# Reading a minibinder interface on an IrrE-like domain

A phenylalanine projects from a helix of our target, a bacterial IrrE N-terminal-like domain-containing protein, with acidic residues and arginines for neighbours. What should a 74-residue minibinder set against such a surface? Every structure and change in binding described here is predicted, not measured.

The target: MNRKAYYRDMQALALEMRKRHGLTRADISIKQMWKVYRAEGIERIDFWPNLKHIRAAYFNDECGVSVMLARGLPDEPTIFSMAHELKHHLVDKDLMVTLCGPADPPPITDDRSAIEIGAEVFAAEFIYPEADFVWDFEKVGGPCNPRALVRLKEATSTTLSYQAMVKRSLRLGLLHYTDEFRFAVVHWGLLEKRLFGRRLSDARRQQRLAK

The starting binder: DDDREYNGGLPPELARGDTGVPPLTPAQKDESAELLLRLSRALDRAGDDEDDPEVQAVKAEMAAFWARVDEEAR

Here is the predicted structure of the unmutated complex.
Amino acid sequence: MNRKAYYRDMQALALEMRKRHGLTRADISIKQMWKVYRAEGIERIDFWPNLKHIRAAYFNDECGVSVMLARGLPDEPTIFSMAHELKHHLVDKDLMVTLCGPADPPPITDDRSAIEIGAEVFAAEFIYPEADFVWDFEKVGGPCNPRALVRLKEATSTTLSYQAMVKRSLRLGLLHYTDEFRFAVVHWGLLEKRLFGRRLSDARRQQRLAK
Amino acid sequence: DDDREYNGGLPPELARGDTGVPPLTPAQKDESAELLLRLSRALDRAGDDEDDPEVQAVKAEMAAFWARVDEEAR
């Protein structure tokens, strides 16, 4: 497998899926993910007790297509997990054998890590397109430090997590991992309150409760 | 490494949600919060000038904090 080309194909697929479903913003909600799921033929979603080592699974078996999600996750990990399993639904159906019949999932191949990284690449692009991220990052301006990502989240209301945005920013050379980021990892909420007088996650929580 | 590139340039263990930050004691967490606030205030006064002497002094204290935390975690 040419891994670099595969990851680019996953980004292109994510953009195609955004167009298909009329998604134009980076604030993808669980409700929007459910609409995409239904339209793409993912008929069932099950929430399972806290699973320490997995967050989601995709099943394609004789009983149909389903997705299992870990119960009790915050919205951002839930949205990311749903986008991750959407990728498996789109291009990995035959790799996922499920529990409606006998069987564990198919044996892990040498390319399993690439397939899972591809799902992460798809999910990040689906939630927040990289080109839009770069444009928005330049537009909010300011120093290349953790505060830039807080400004970006406030400006876009993105549901892509800070961790995903850090990973993307490092890959693109927009930021460098420093001791300052080690502080930010522990204190994203403190930075939000300092810069904008409120938790940005609190705003999303209020939004979720109102629905 | 193509995989590392798409995982944000972090080692695989960090990319999977391990931030490379050891568990902090309550006292260490309080100190880290105070340092972060001091940095934020210094940047506000400096107009986000990363080269400002006050900003650099706080960054030096932050580096020293992590050196102590990393030593204690060993």

That phenylalanine is the target's Phe183, and the binder's helices 2 and 3 close around it. Each step mutates the best design so far, the template, and is judged against it.

## 1. L24N

Would L24N make the binder better? Probably not; it looks far worse. Leu24, in a binder loop, only grazes the target's Val186, yet asparagine leaves no reliable model of the complex. So light a contact hardly explains the loss; perhaps leucine supports the loop's shape.

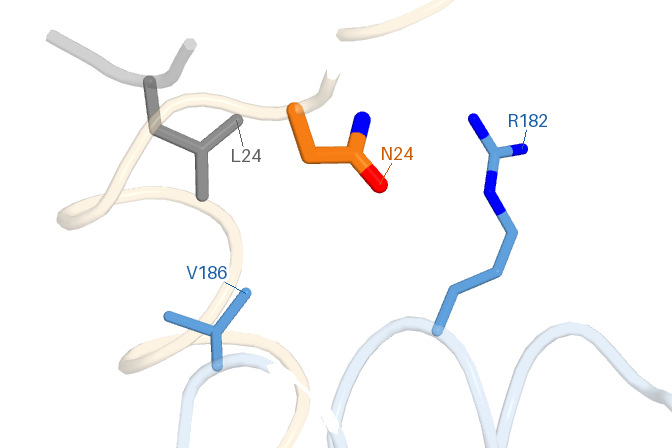
L24N overlaid on the template's pose near Arg182 and Val186, with the old side chain gray, the new orange and target residues blue. Throughout, dashed lines are the polar contacts of just the one model drawn; the text counts only contacts that most of the models share.

## 2. A63N

Is predicted complex formation favoured or disfavoured by A63N? Strongly disfavoured. Ala63, on helix 3, just brushes the target's Asp179, and the variant finds no dependable binding position. The contacts do not say why, though asparagine generally suits helices less than alanine does.

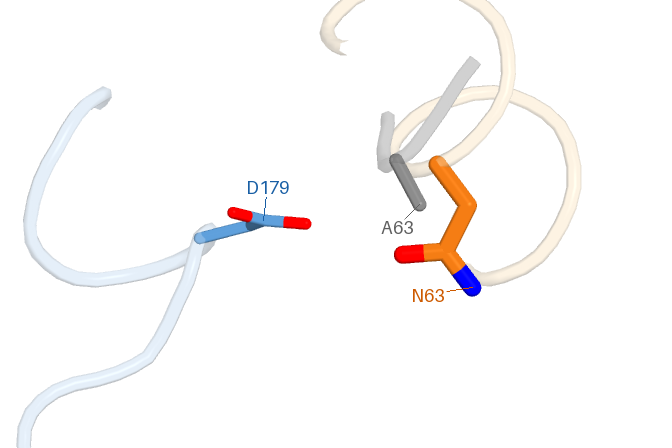
A63N overlaid on the template's pose beside the target's Asp179.

## 3. L39Y

If you tried L39Y, what would you anticipate for binding? A large predicted improvement. On helix 2, tyrosine rests against the target's Glu180, as leucine did. Binder Ala33 and Leu36 gain packing on target His187 and Phe183 respectively, and the binder's Glu50 no longer sits near the like-charged Glu180. The broad ring may seat the helix better. This becomes the template.

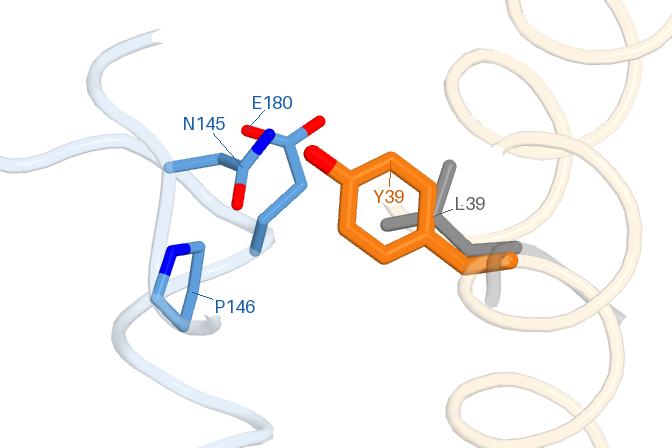
L39Y with the target's Asn145, Pro146 and Glu180.

## 4. S40R and M62L

Is the S40R, M62L variant worse at binding than the template? Yes, far worse in the prediction. Ser40, on helix 2, hydrogen-bonds to the target's Arg147, while Met62, on helix 3, lies against its Glu180 and Phe183. The variant docks differently, with Arg40 pairing with target Asp61 and Leu62 meeting target Trp48. Arginine facing Arg147 could repel, but neither mutation can be blamed alone.

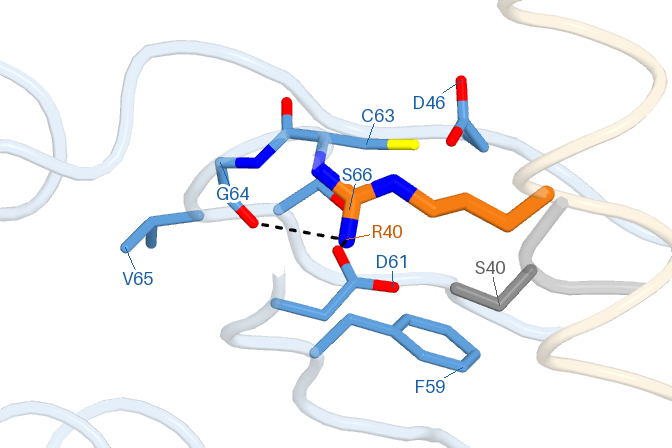
S40R, with the old binder overlaid on the new pose, near target Phe59, Asp61, Cys63 and Ser66.

## 5. D18E and R41A

Would D18E with R41A make the binder better? Probably not; it looks unchanged. Before and after, loop position 18 only skims the target's Gln163, and position 41 on helix 2 skims its Arg194. Both seem peripheral, and the template stays.

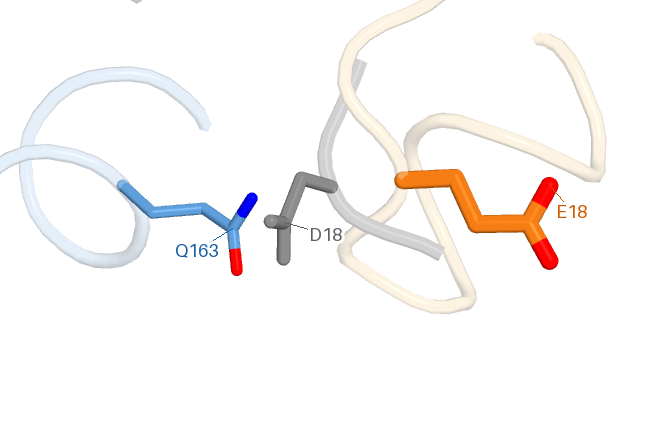
D18E beside the target's Gln163.

## 6. A33M

Is predicted complex formation favoured or disfavoured by A33M? Disfavoured. Methionine keeps this helix 2 position's backbone hydrogen bond and packing with the target's His187, and also reaches its Leu190. But the binder's Leu37 loses touch with target Arg194, so the added bulk may crowd a close fit.

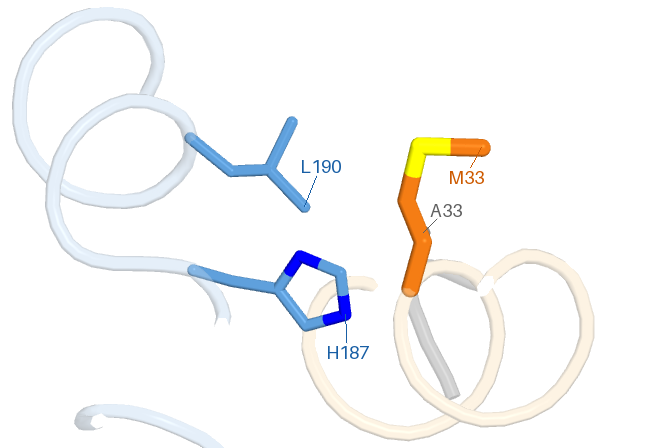
A33M with the target's His187 and Leu190.

## 7. W66D

If you tried W66D, what would you expect for binding? A steep predicted decline. Trp66, on helix 3, covers the target's Asp179, Arg182 and Phe183 and hydrogen-bonds to the Asp179 backbone. With aspartate, no convincing complex emerges, plausibly because a short acid removes nonpolar cover and brings negative charge toward Asp179.

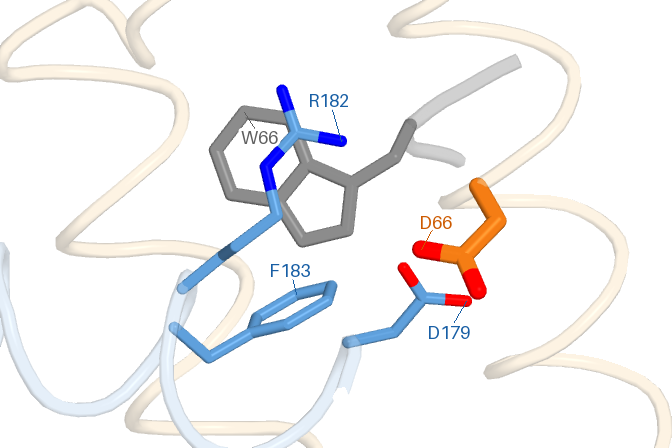
W66D overlaid on the template's pose near target Asp179, Arg182 and Phe183.

## 8. L36W and F65M

Is the L36W, F65M variant worse at binding than the template? Yes, it is predicted to be much worse. Leu36 nestles among the target's Phe183, His187 and Leu191, and Phe65 meets Phe183 from helix 3. The variant cannot be placed with confidence. Tryptophan may overfill the space, or the lost phenyl ring may matter; this step cannot separate them.

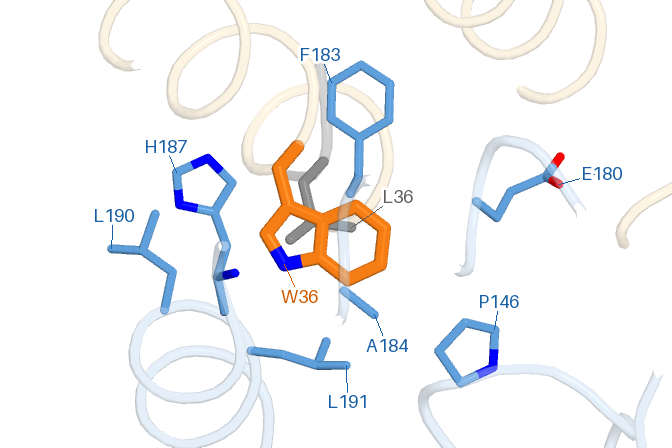
L36W among target residues including Phe183, His187 and Leu191.

## 9. E50Y

Would E50Y make the binder better? Probably not; it looks far worse. Tyrosine preserves this loop position's hydrogen bond to the target's Asn145 and adds packing there. However, binder Ala33, Leu37 and Asp48 lose packing on target His187, Arg194 and Pro143, respectively. The local gain may unsettle the wider interface.

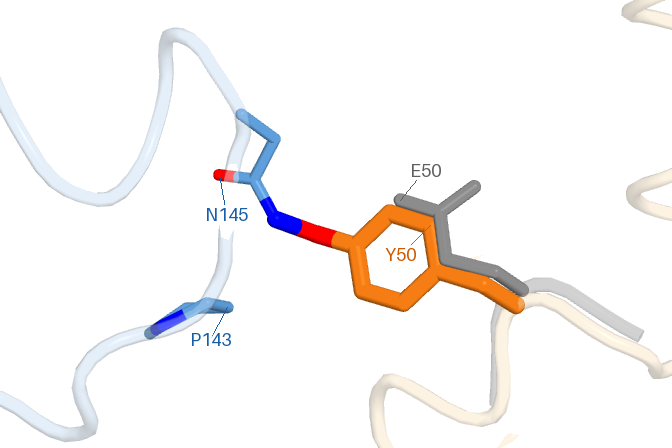
E50Y beside the target's Pro143 and Asn145.

## 10. W66M

Is predicted complex formation favoured or disfavoured by W66M? Favoured. Methionine gives up tryptophan's hydrogen bond but still lies against the target's Asp179, Arg182 and Phe183. Alongside step 7, this suggests that nonpolar cover is what counts, and that a flexible chain supplies it more comfortably. Met66 joins the template.

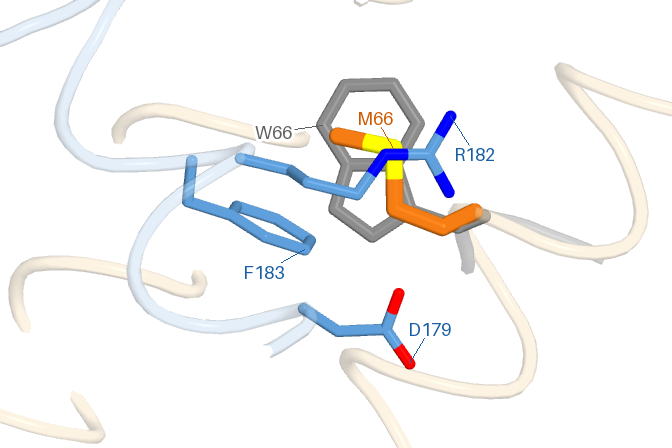
W66M with the target's Asp179, Arg182 and Phe183.

## 11. Y6W

If you tried Y6W, what would you anticipate for binding? Essentially no predicted change. In the binder's N-terminal loop, Tyr6 contacts the target's Tyr7, Val121 and Arg171. Tryptophan adds target Gln11 and Ile117 but drops a backbone hydrogen bond to Arg171. The trade appears even, and the template stays.

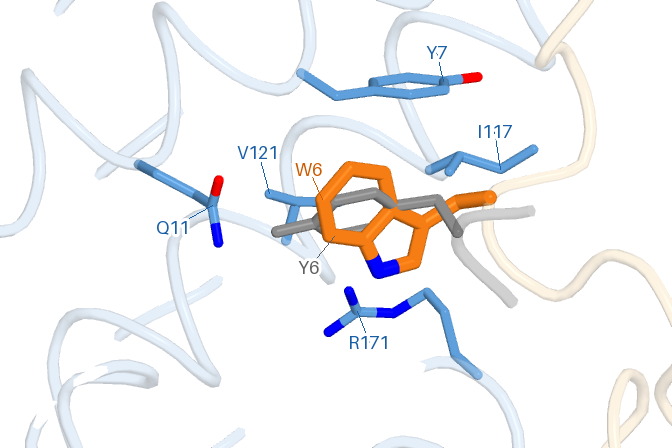
Y6W among the target's Tyr7, Gln11, Ile117, Val121 and Arg171.

## 12. Y6W and N7Y

Is the Y6W, N7Y variant worse at binding than the template? No, it is predicted to be better. Trp6 sits much as in step 11. The binder's Asn7 hardly reached the target, whereas its new Tyr7 hydrogen-bonds to target Glu120 and lies against Lys167 and Arg171, whose long side chains suit an aromatic ring. Since Y6W alone was neutral, N7Y appears responsible, at least alongside Trp6. Both enter the template.

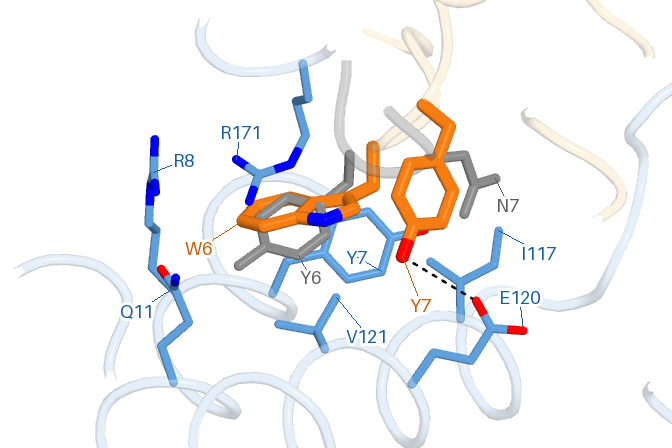
Y6W and N7Y near the target's Tyr7, Gln11, Glu120, Val121 and Arg171.

## 13. E50Y

Would E50Y make the present template a better binder? Probably not; it looks worse. The ring touches the target's Pro143 and Asn145 and retains the hydrogen bond. But binder Asp48 again leaves Pro143, and Ser40 loses a hydrogen bond to target Arg147. As in step 9, tyrosine seems to gain contact at its neighbours' expense.

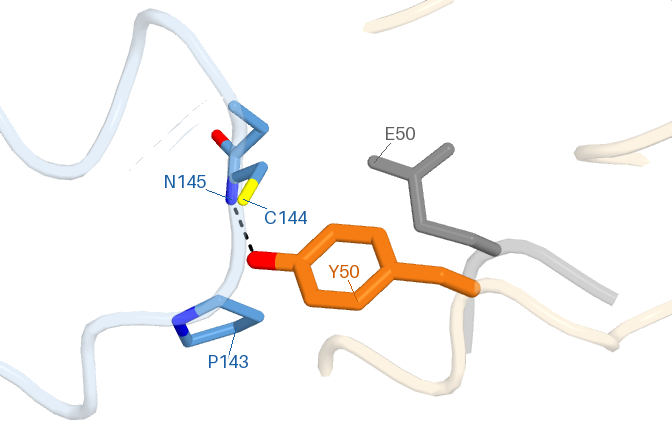
E50Y with the target's Pro143, Cys144 and Asn145.

## 14. E5Y

Is predicted complex formation favoured or disfavoured by E5Y? Neither; it is about the same. The binder's Glu5 only grazes target Arg3, and tyrosine makes similarly faint contact with target Arg3 and Tyr7. This loop position seems to offer a ring little to hold, and the template stays.

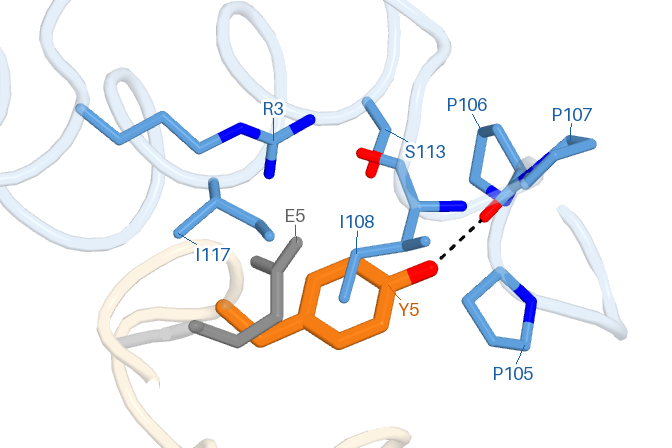
E5Y near the target's Arg3, Pro105 to Ile108, and Ile117.

## 15. L43D

If you tried L43D, what would you expect for binding? A predicted decline. Leu43, on helix 2, leans on the target's Arg147. Aspartate adds a salt bridge to that arginine, but the binder's Ser40 loses its hydrogen bonds there. With binder Asp44 and Asp48 already near Arg147, another acid may merely compete.

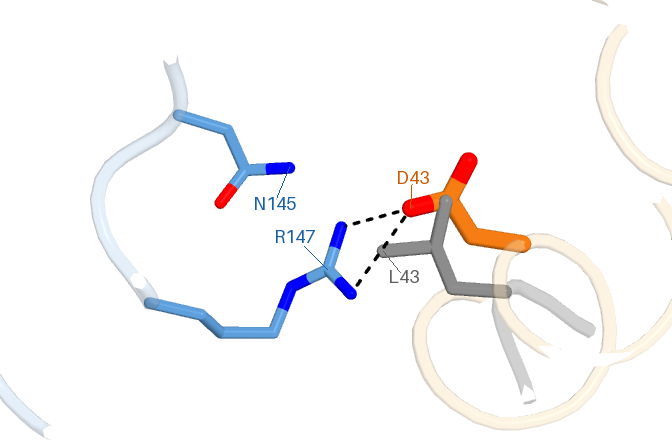
L43D beside the target's Asn145 and Arg147.

## 16. Y39E

Is the Y39E variant worse at binding than the template? Yes, far worse by prediction. Glutamate forms a salt bridge with the target's Arg147, but puts negative charge next to its Glu180, where tyrosine rested. Binder Leu36 also loses the Phe183 contact gained in step 3. Repulsion and the missing ring probably outweigh the new bridge.

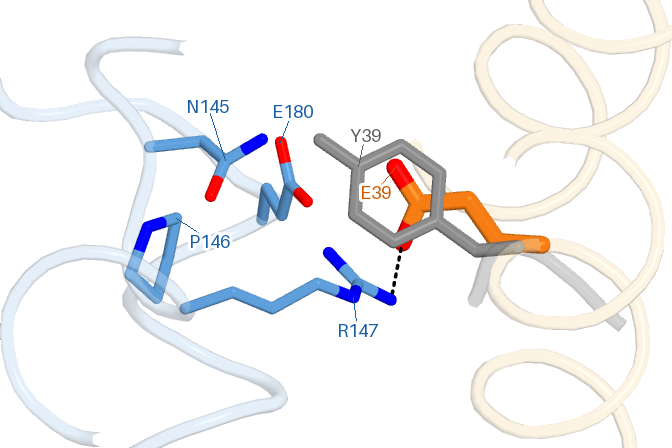
Y39E with the target's Asn145, Pro146, Arg147 and Glu180.

## 17. L37I

Would L37I make the binder better? Probably not; it looks unchanged. On helix 2, isoleucine keeps leucine's contact with the target's Leu190 and lets go of its Arg194. The hydrophobic contact appears sufficient, and the template stays.

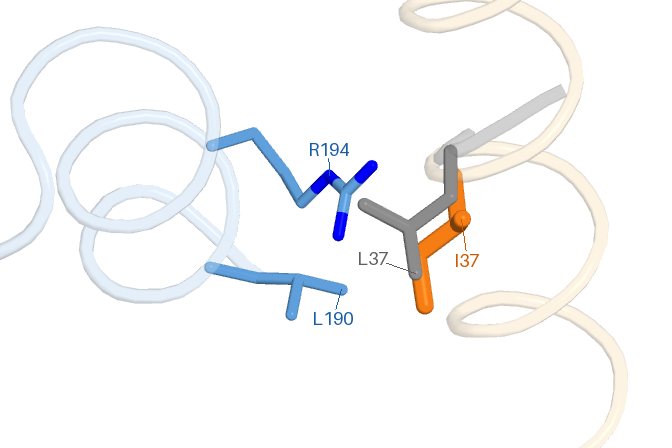
L37I with the target's Leu190 and Arg194.

## 18. R41Q

Is predicted complex formation favoured or disfavoured by R41Q? Neither; it is essentially unaffected. Glutamine, like arginine, only brushes the target's Arg194. As in step 5, position 41 seems tolerant, and the template is retained.

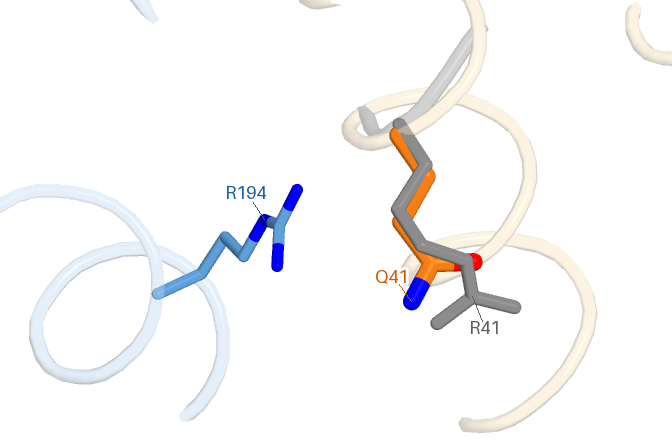
R41Q beside the target's Arg194.

## What does this target want?

The best design comes from step 12. It carries L39Y, W66M, Y6W and N7Y, and is predicted to bind far better than the start, with a confidently modelled interface.

Its sequence: DDDREWYGGLPPELARGDTGVPPLTPAQKDESAELLLRYSRALDRAGDDEDDPEVQAVKAEMAAFMARVDEEAR

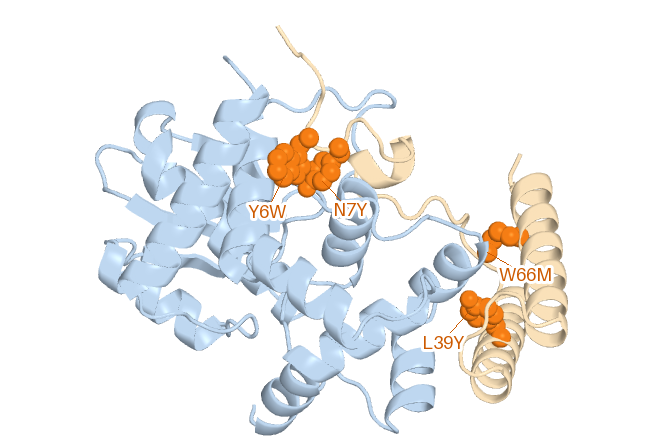
The final complex, with the target pale blue, the binder pale orange and side chains changed from the start as orange spheres.

The predictions favour nonpolar cover around the target's Phe183, supplied by binder Leu35, Leu36, Met62, Phe65 and a flexible Met66. They favour tyrosine at binder position 39 against target Glu180, a small Ala33 against His187, and leucine or isoleucine at 37 against Leu190. At the target's Arg147, the favoured arrangement combines binder Ser40's hydrogen bonds, Leu43's packing and salt bridges from Asp44 and Asp48. In the binder's N-terminal loop, they favour an aromatic residue at 6 and a tyrosine at 7 reaching target Glu120.

Binder positions 5, 18 and 41 look tolerant. The predictions argue against acids at 39, 43 and 66, methionine at 33, tyrosine at 50, asparagine at the lightly contacting positions 24 and 63, and the paired mutations at 40 and 62 or 36 and 65. Here, an added contact often fails to help when its neighbours lose theirs.